The binder covered a surface made of helix, neighbouring strands and loops, where aromatic and aliphatic side chains lay among charged ones. This surface belonged to the target, a dinitrogenase iron-molybdenum cofactor biosynthesis domain-containing protein from Gammaproteobacteria. All structures and effects described here came from comparing computed interfaces, not from measurement.

Target sequence: MELPDVERIGFGVIADKDEHAPVFSHSDRFWIVDLKRRKEVIWSEYRDNPYVQTCKEKYPNPSAIGDHPCDEELEIYRKIGEMLKDCKYVSGQNFGNYAADALEAAGTEAMMNFSHQPQEWVDSLIEARGYAGYRD

Starting binder, a minibinder of 93 residues: MTLREALEKLGVSDDVIDRAVDAFENYEDKSLEDIIDTFEEVFKQAADIDPDLAQLMMAFIIRLKKLSDLSDDTKKELLVKAMRFVFSGKRFN

A model of the two together, with the target as the first chain:
């Protein structure tokens, strides 16, 4: 399988790209990155999370399998998924199962990542590029 | 599907599958190094079938090794949690 030339990756962040959000739905913003051949960031932007205050106040803990989140919580996750559906995958330190499901339903994928900073993950992905099909 | 079935789908050899299932079920009894070595071998073998997943998981392992402020027990828990997350996700279900 050949990897695409450019991949879009989303990160849940607190304030900016320097701090990976501990709980994905509590991100202040999403940092969106285009990574060329898993070697070089060629573009990025921020997208505000309009639901961050509601998630922090009303849904402080990630929902687990067996929880029964209300319609409001599920709709918030669906809308976050819609905001991020152009990403190949979305990185977060911790996802609730229903938030992860919403990302997948939107056409992206949740990727659990315990890096304190998104750049640490990007660096590790670049370091790992030799394990996949890219050749330079 | 089961972990074994997912690993078979990734083209992982039977002996490495046995090690991975054992590491997954009994991780408290195994060293961090053994668990990392096992999953590194899993994803090196998986690279022929799903190179995207293989590279992502190798990047995760590289990152995990560099987290100097976490105990080995915490790193084992995070690695097993990440594996459960991947193998219960849409790639395999």
């Amino acid at each position: 399988m050949e990897l695409p030339d450019v991949e879009r990756i989303g990160f849940g962040v607190i304030a900016d790209k320097d701090e990976h959000a501990p709980v994905f739905s509590h991100s202040d913003r999403f940092w969106i990155v285009d990574l060329k051949r898993r070697k070089e960031v060629i573009w990025s932007e921020y997208r505000d999370n309009p639901y961050v205050q509601t998630c922090k106040e009303k849904y402080p803990n990630p929902s687990a399998i067996g929880d029964h989140p209300c319609d409001e919580e599920l709709e918030i996750y669906r809308k976050i998924g819609e905001m991020l559906k152009d990403c190949k995958y979305v990185s977060g330190q911790n996802f609730g199962n229903y938030a992860a499901d919403a990302l997948e339903a939107a056409g992206t994928e949740a990727m659990m990542n315990f890096s304190h900073q998104p750049q640490e993950w990007v660096d590790s992905l670049i370091e790992a590029r030799g394990y996949a099909g890219y050749r330079d | 599907m089961t972990l074994r079935e997912a690993l078979e789908k990734l083209g992982v050899s039977d002996d490495v599958i046995d090690r991975a299932v054992d590491a997954f079920e009994n991780y408290e009894d195994k060293s961090l190094e053994d668990i990392i070595d096992t999953f590194e071998e899993v994803f090196k073998q998986a690279a022929d079938i799903d190179p995207d997943l293989a590279q992502l998981m190798m990047a995760f392992i590289i990152r995990l090794k560099k987290l100097s402020d976490l105990s080995d027990d915490t790193k084992k828990e995070l690695l097993v949690k990440a594996m459960r997350f991947v193998f219960s996700g849409k790639r395999f279900n």

Each mutant carried one or more swaps in the binder and was compared with the parent sequence, meaning the best design up to that point.

The first mutant combined K44F, D52V, A59I and I62N. In the binder's third helix, K44 had touched target Y131. In its fourth, D52 had formed salt bridges with target R38 and K88, A59 had rested on W121, S124 and L125, and I62 on S124, E127 and A128. Predicted engagement with the target faded sharply. No reliable binding pose emerged. Lost charge pairing, crowding and poorer packing were all plausible causes, but could not be separated.

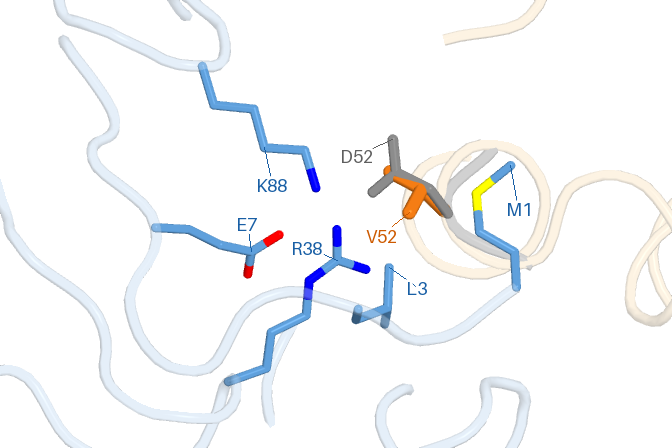
D52V laid onto the earlier design's pose near target E7, R38 and K88, with the old side chain gray, the new one orange and target residues blue. These views use one predicted model apiece and draw its polar contacts as dashes; some don't hold up in repeat predictions, and the text doesn't count them.

A59L alone enlarged the alanine that faced target W121, S124 and L125. The computed verdict was strongly detrimental. The model could not place this binder with confidence. Alanine offers only a methyl group, and where two helices lie close together there may be no room for more.

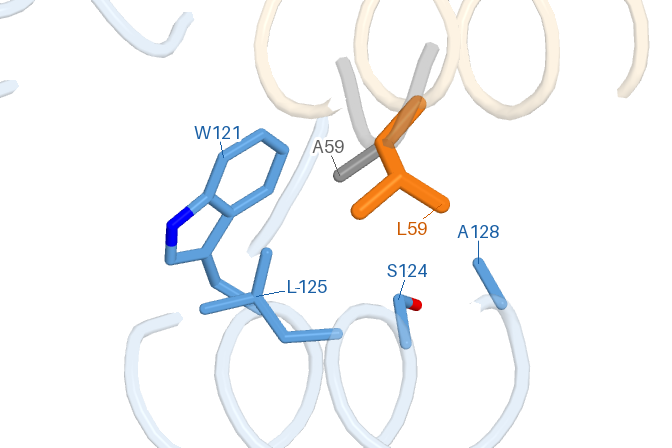
A59L beside target W121, S124, L125 and A128.

Next came R63L, at a fourth-helix arginine that had lain against target S115 and E120. Predicted affinity was raised greatly, and this mutant became the parent sequence. Leucine kept both neighbours and added target F114, while the binder's P51 and Q55 shifted their contacts. Arginine had formed no salt bridge with E120, so a nonpolar side chain probably suited this partly aromatic patch better than an uncompensated charge.

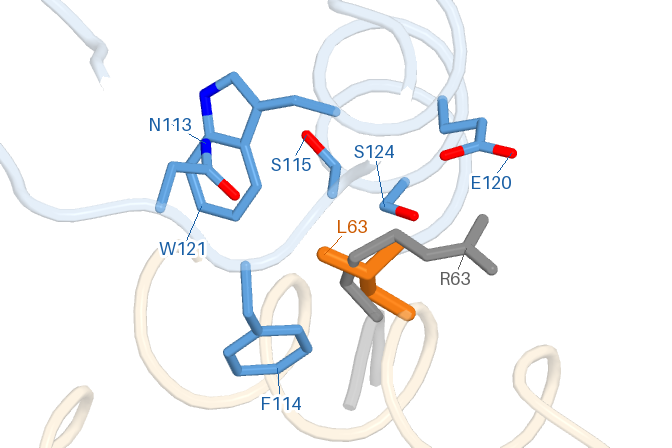
R63L among target F114, S115, E120 and W121.

D48E, Q55W, F60S and F85S were tried together. D48 had no lasting target contact, and Q55 had hydrogen-bonded to target R38 and the backbone of A132. F60 had touched target M111, N113, F114 and W121, and F85, in the fifth helix, A110 and M111. Engagement likely intensified, and all four swaps passed into the parent sequence. W55 spread across target E7, L35, R38, Y89, L125 and A128 and hydrogen-bonded to the L125 backbone. S60 touched only target W121, S85 grazed M112, and E48 stayed clear. The broad indole ring may have offset the loss of two phenylalanines, though this mutant could not apportion credit.

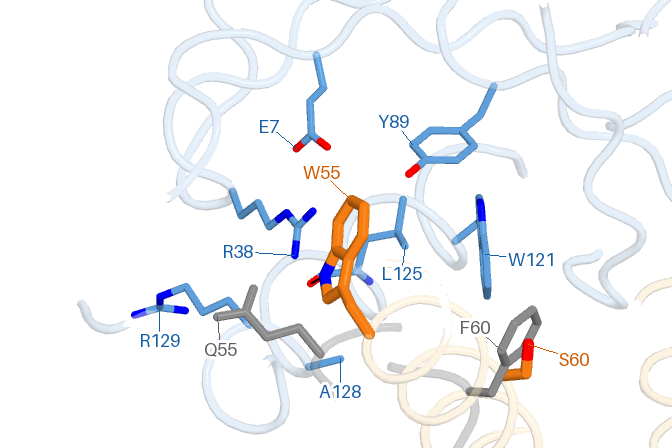
Q55W and F60S with target R38, Y89, W121, L125 and A128.

Another mutant brought A59E, I62V, L63Q and L64Q into the fourth helix. A59 and I62 had packed along the target helix bearing S124, while both leucines had touched target F114. The swaps were judged highly detrimental in the prediction. No dependable pose remained. Putting charged or polar groups into close nonpolar contacts costs them their hydration, which may explain the loss.

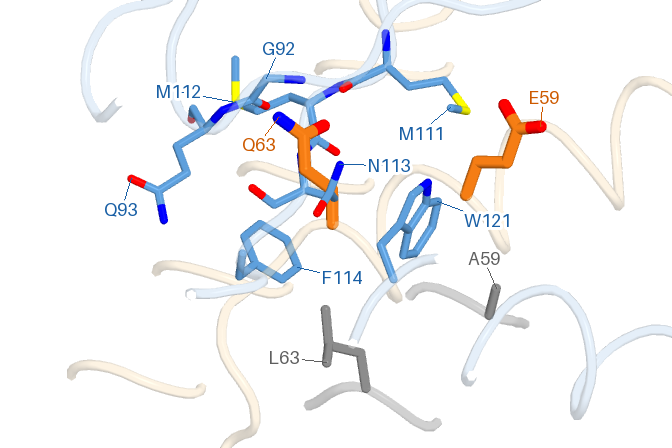
L63Q and A59E laid onto the earlier design's pose near target M111, F114 and W121.

Consider P51E, I62V, K81R and R91K. P51 had touched target Y134, I62 had met S124, E127 and A128, K81 had lain on M112, and the loop residue R91 had paired with E109. Modelled affinity fell steeply. E51 gained a salt bridge to target R38, but V62 lost A128, K91 lost E109, and R81 only brushed M112. The binder's D52 also lost its hydrogen bond to target Y134. One new charge pair apparently could not repay these scattered losses.

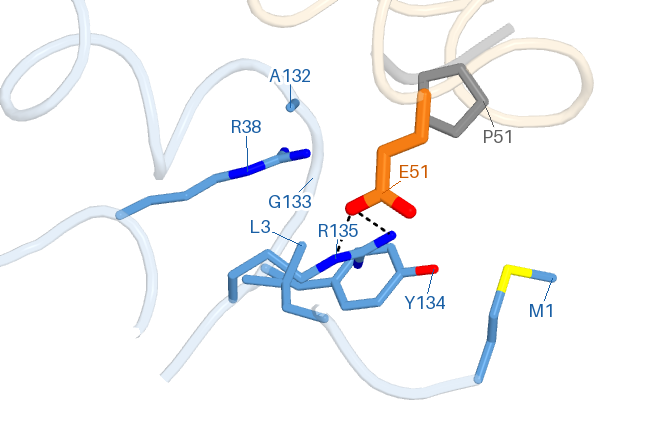
P51E near target M1, R38 and Y134.

L53K changed a fourth-helix leucine that had no sustained contact with the target. Predicted engagement weakened. Lysine made no steady contact either, and small contacts elsewhere were both gained and lost. The interface did not explain the result, although leucine may have supported the binder's own fold.

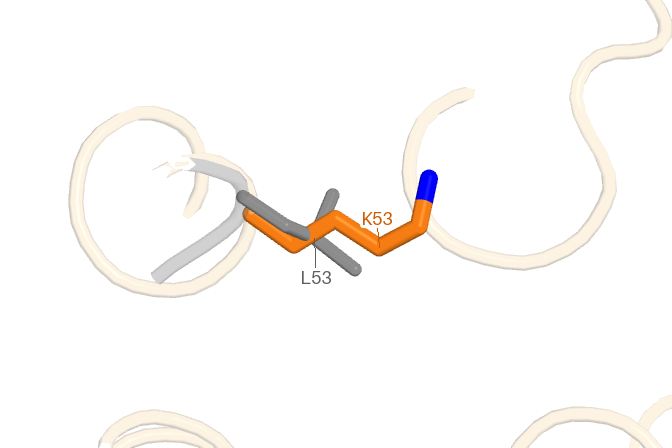
L53K, with no target residue close enough to be drawn.

E33K, I36V, W55Q and S85R followed. The first two sites lay off the interface in the third helix, W55 had filled the region around target Y89 and L125, and S85 had grazed M112. The computed effect was severely detrimental. Q55 hydrogen-bonded to target R38 but no longer reached L35, Y89 or L125. R85 formed salt bridges with target D101 and E104, which seemingly could not make up for lost packing, though the remote swaps may also have contributed.

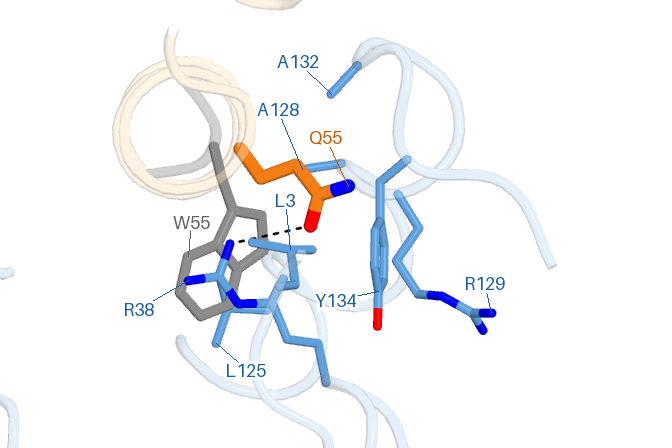
W55Q with target R38, L125, A128, R129 and Y134.

The next set was D52A, A54R, K66E and L67A. D52 had paired with target R38 and K88, A54 had skimmed Y131, K66 had paired with E127, and L67, in a loop, had touched F114. Affinity was predicted to be far lower. The complex had no trustworthy pose. Removing one salt-bridging group and reversing another, so that an acid would face target E127, offered a likely explanation.

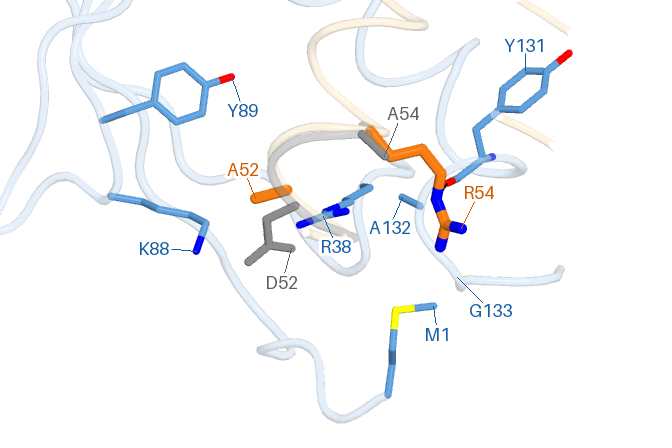
D52A and A54R near target R38, K88 and Y131.

L56I exchanged a fourth-helix leucine, which had packed on target Y89 and M111, for its isomer. Engagement likely remained steady, and the parent sequence was retained. Isoleucine kept both contacts and added target W121. This hydrophobic site appeared to accept either branching pattern.

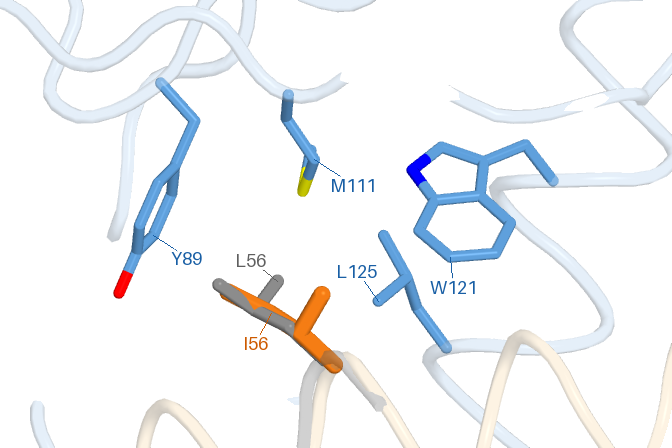
L56I against target Y89, M111, W121 and L125.

L56I then appeared with F43T, L64I and L67M. F43 had made no steady contact from the third helix, L56 had met target Y89 and M111, and L64 and L67 had touched F114. The predicted verdict was beneficial, and all four swaps entered the parent sequence. I56 again reached target W121, but T43 and I64 stayed off the interface and M67 only brushed F114 and H116. Elsewhere, the binder's M58 gained target A128 and its K81 gained F114, while its L63 lost F114 and E120. Since L56I alone had been neutral, the gain probably required the other swaps, perhaps through slight repacking.

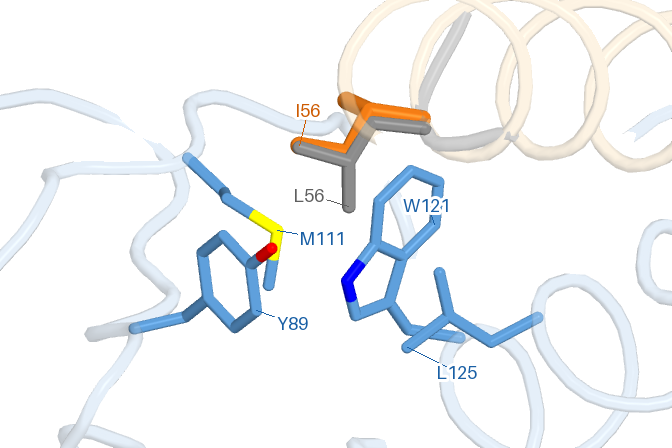
L56I within the combined mutant, beside target Y89, M111 and W121.

Take P51F, W55Q, K66Y and K90W. P51 had nestled against target M1, G133 and Y134, W55 had covered Y89 and L125, K66 had paired with E127, and K90, in a loop, had touched E104. Computed affinity dropped drastically. No convincing pose was found. Losing both the tryptophan and a salt bridge could account for this, but the new aromatic rings may also have fitted poorly.

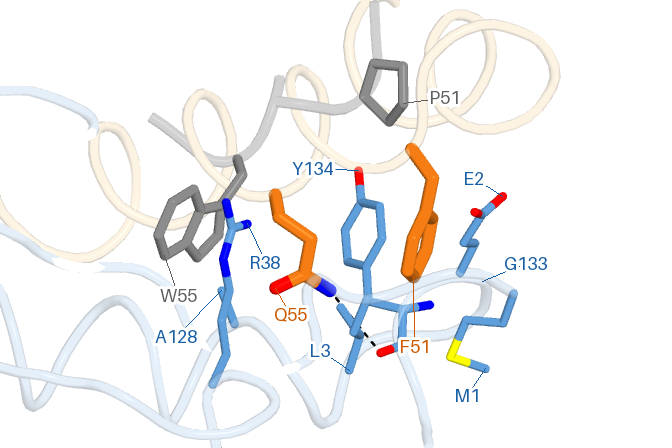
W55Q and P51F near target M1, R38, A128 and Y134.

W55G on its own removed the ring that had spanned target L35, R38, Y89, L125 and A128. Engagement was expected to fade. Glycine made only glancing contacts, and the binder's P51 and D52 lost target Y134. This single swap supported a real role for tryptophan in the model, although glycine's tendency to loosen helices may have added to the cost.

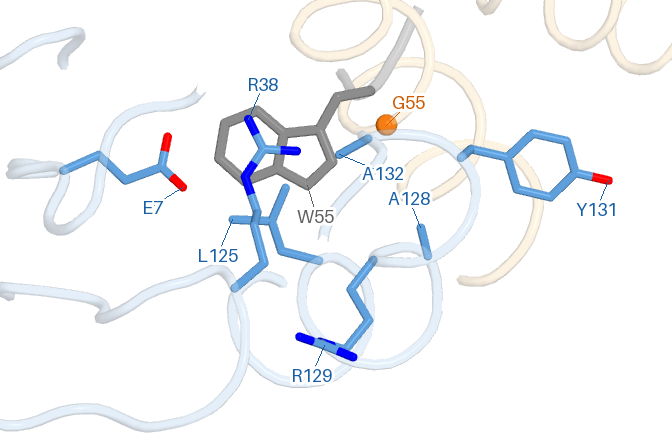
W55G among target R38, L125, A128 and Y131.

L63F enlarged a leucine that by now touched target S115 and W121. The change was predicted to be inconsequential and was not kept. Phenylalanine packed on target F114 and S115. Together with the earlier arginine, this suggested that nonpolar character mattered more here than exact shape.

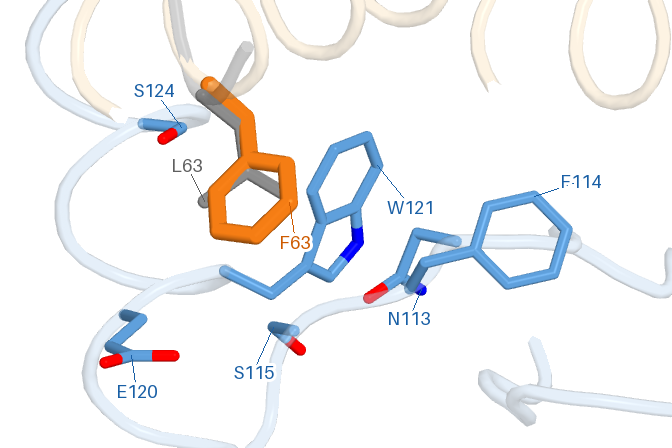
L63F beside target F114, S115 and W121.

Now consider K66R, L78R, K90R and R91F. K66 had paired with target E127, L78 in the fifth helix had touched F114, K90 had touched E104, and R91 had paired with E109. Modelled affinity was neither raised nor lowered, so the parent sequence stood. R66 kept its salt bridge and R78 still lay on target F114. F91 made no steady contact, but R90 took over the pairing with target E109, probably compensating for it.

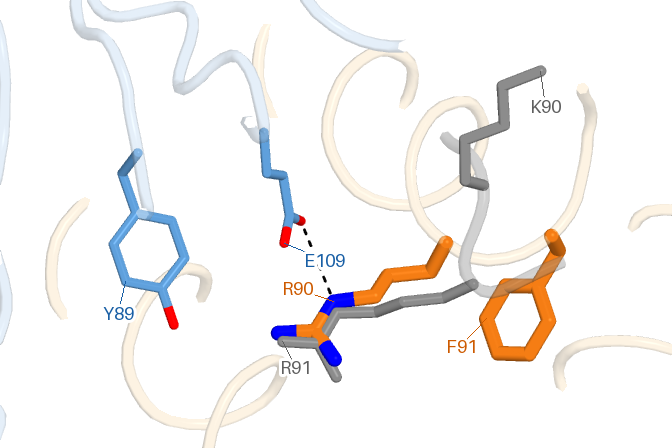
K90R and R91F near target Y89 and E109, with the old binder laid onto the new pose.

L78M replaced only the leucine resting on target F114. Predicted engagement held level, and the swap was not adopted. Methionine made the same contact, suggesting that this site accepted more than one long side chain.

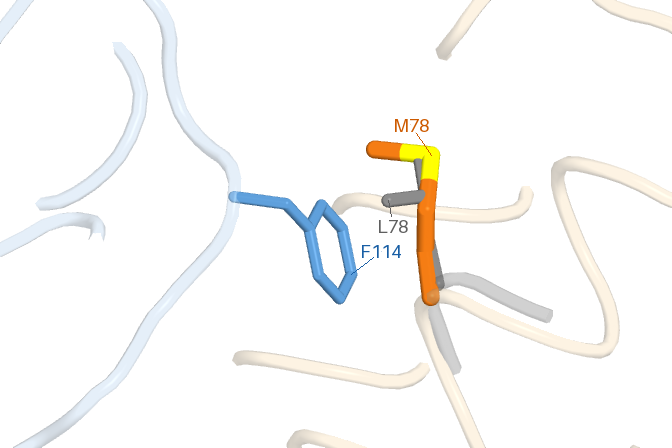
L78M beside target F114.

D52K reversed the charge of the aspartate that had paired with target R38 and K88 and hydrogen-bonded to Y134, despite lying near acidic E7. The computed verdict was detrimental, and the parent sequence stayed. Lysine turned to target Y89 and E109, while the binder's R91 lost its own bridge to E109. It seemed to have abandoned two basic partners to compete for an acid already served.

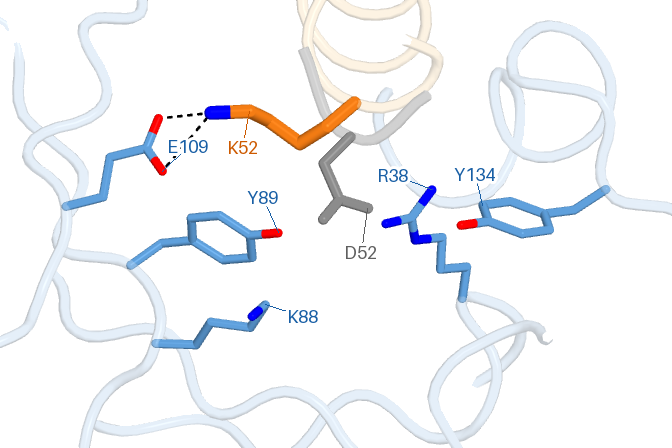
D52K with target R38, K88, Y89, E109 and Y134.

The best design carried F43T, D48E, Q55W, L56I, F60S, R63L, L64I, L67M and F85S. Its modelled interface was confident, and it was predicted to bind far better than the starting binder.

Final sequence: MTLREALEKLGVSDDVIDRAVDAFENYEDKSLEDIIDTFEEVTKQAAEIDPDLAWIMMASIILIKKMSDLSDDTKKELLVKAMRSVFSGKRFN

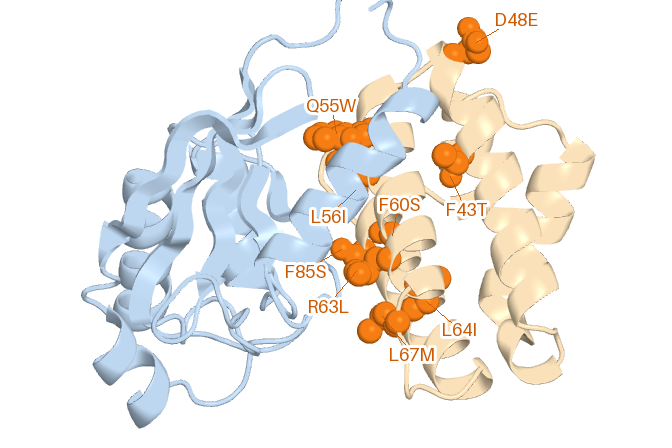
The final complex, with the target pale blue, the binder pale orange and side chains that differ from the start as orange spheres.

The predictions favored an interface carried mainly by the binder's fourth helix. They preferred tryptophan at 55 against target L35, Y89 and L125, leucine or isoleucine at 56 against Y89 and M111, a small alanine at 59 against W121, S124 and L125, and leucine or phenylalanine at 63 near F114, S115 and W121. Around this core, they favored an acid at binder position 52 for target R38 and K88. A base at 66 for target E127, a base at 90 or 91 for E109, P51 and I62 also belonged to the best-performing designs, though none was tested alone. The changes they disfavored were added bulk at 59, loss of the ring at 55, arginine at 63, and lysine at 52 or 53.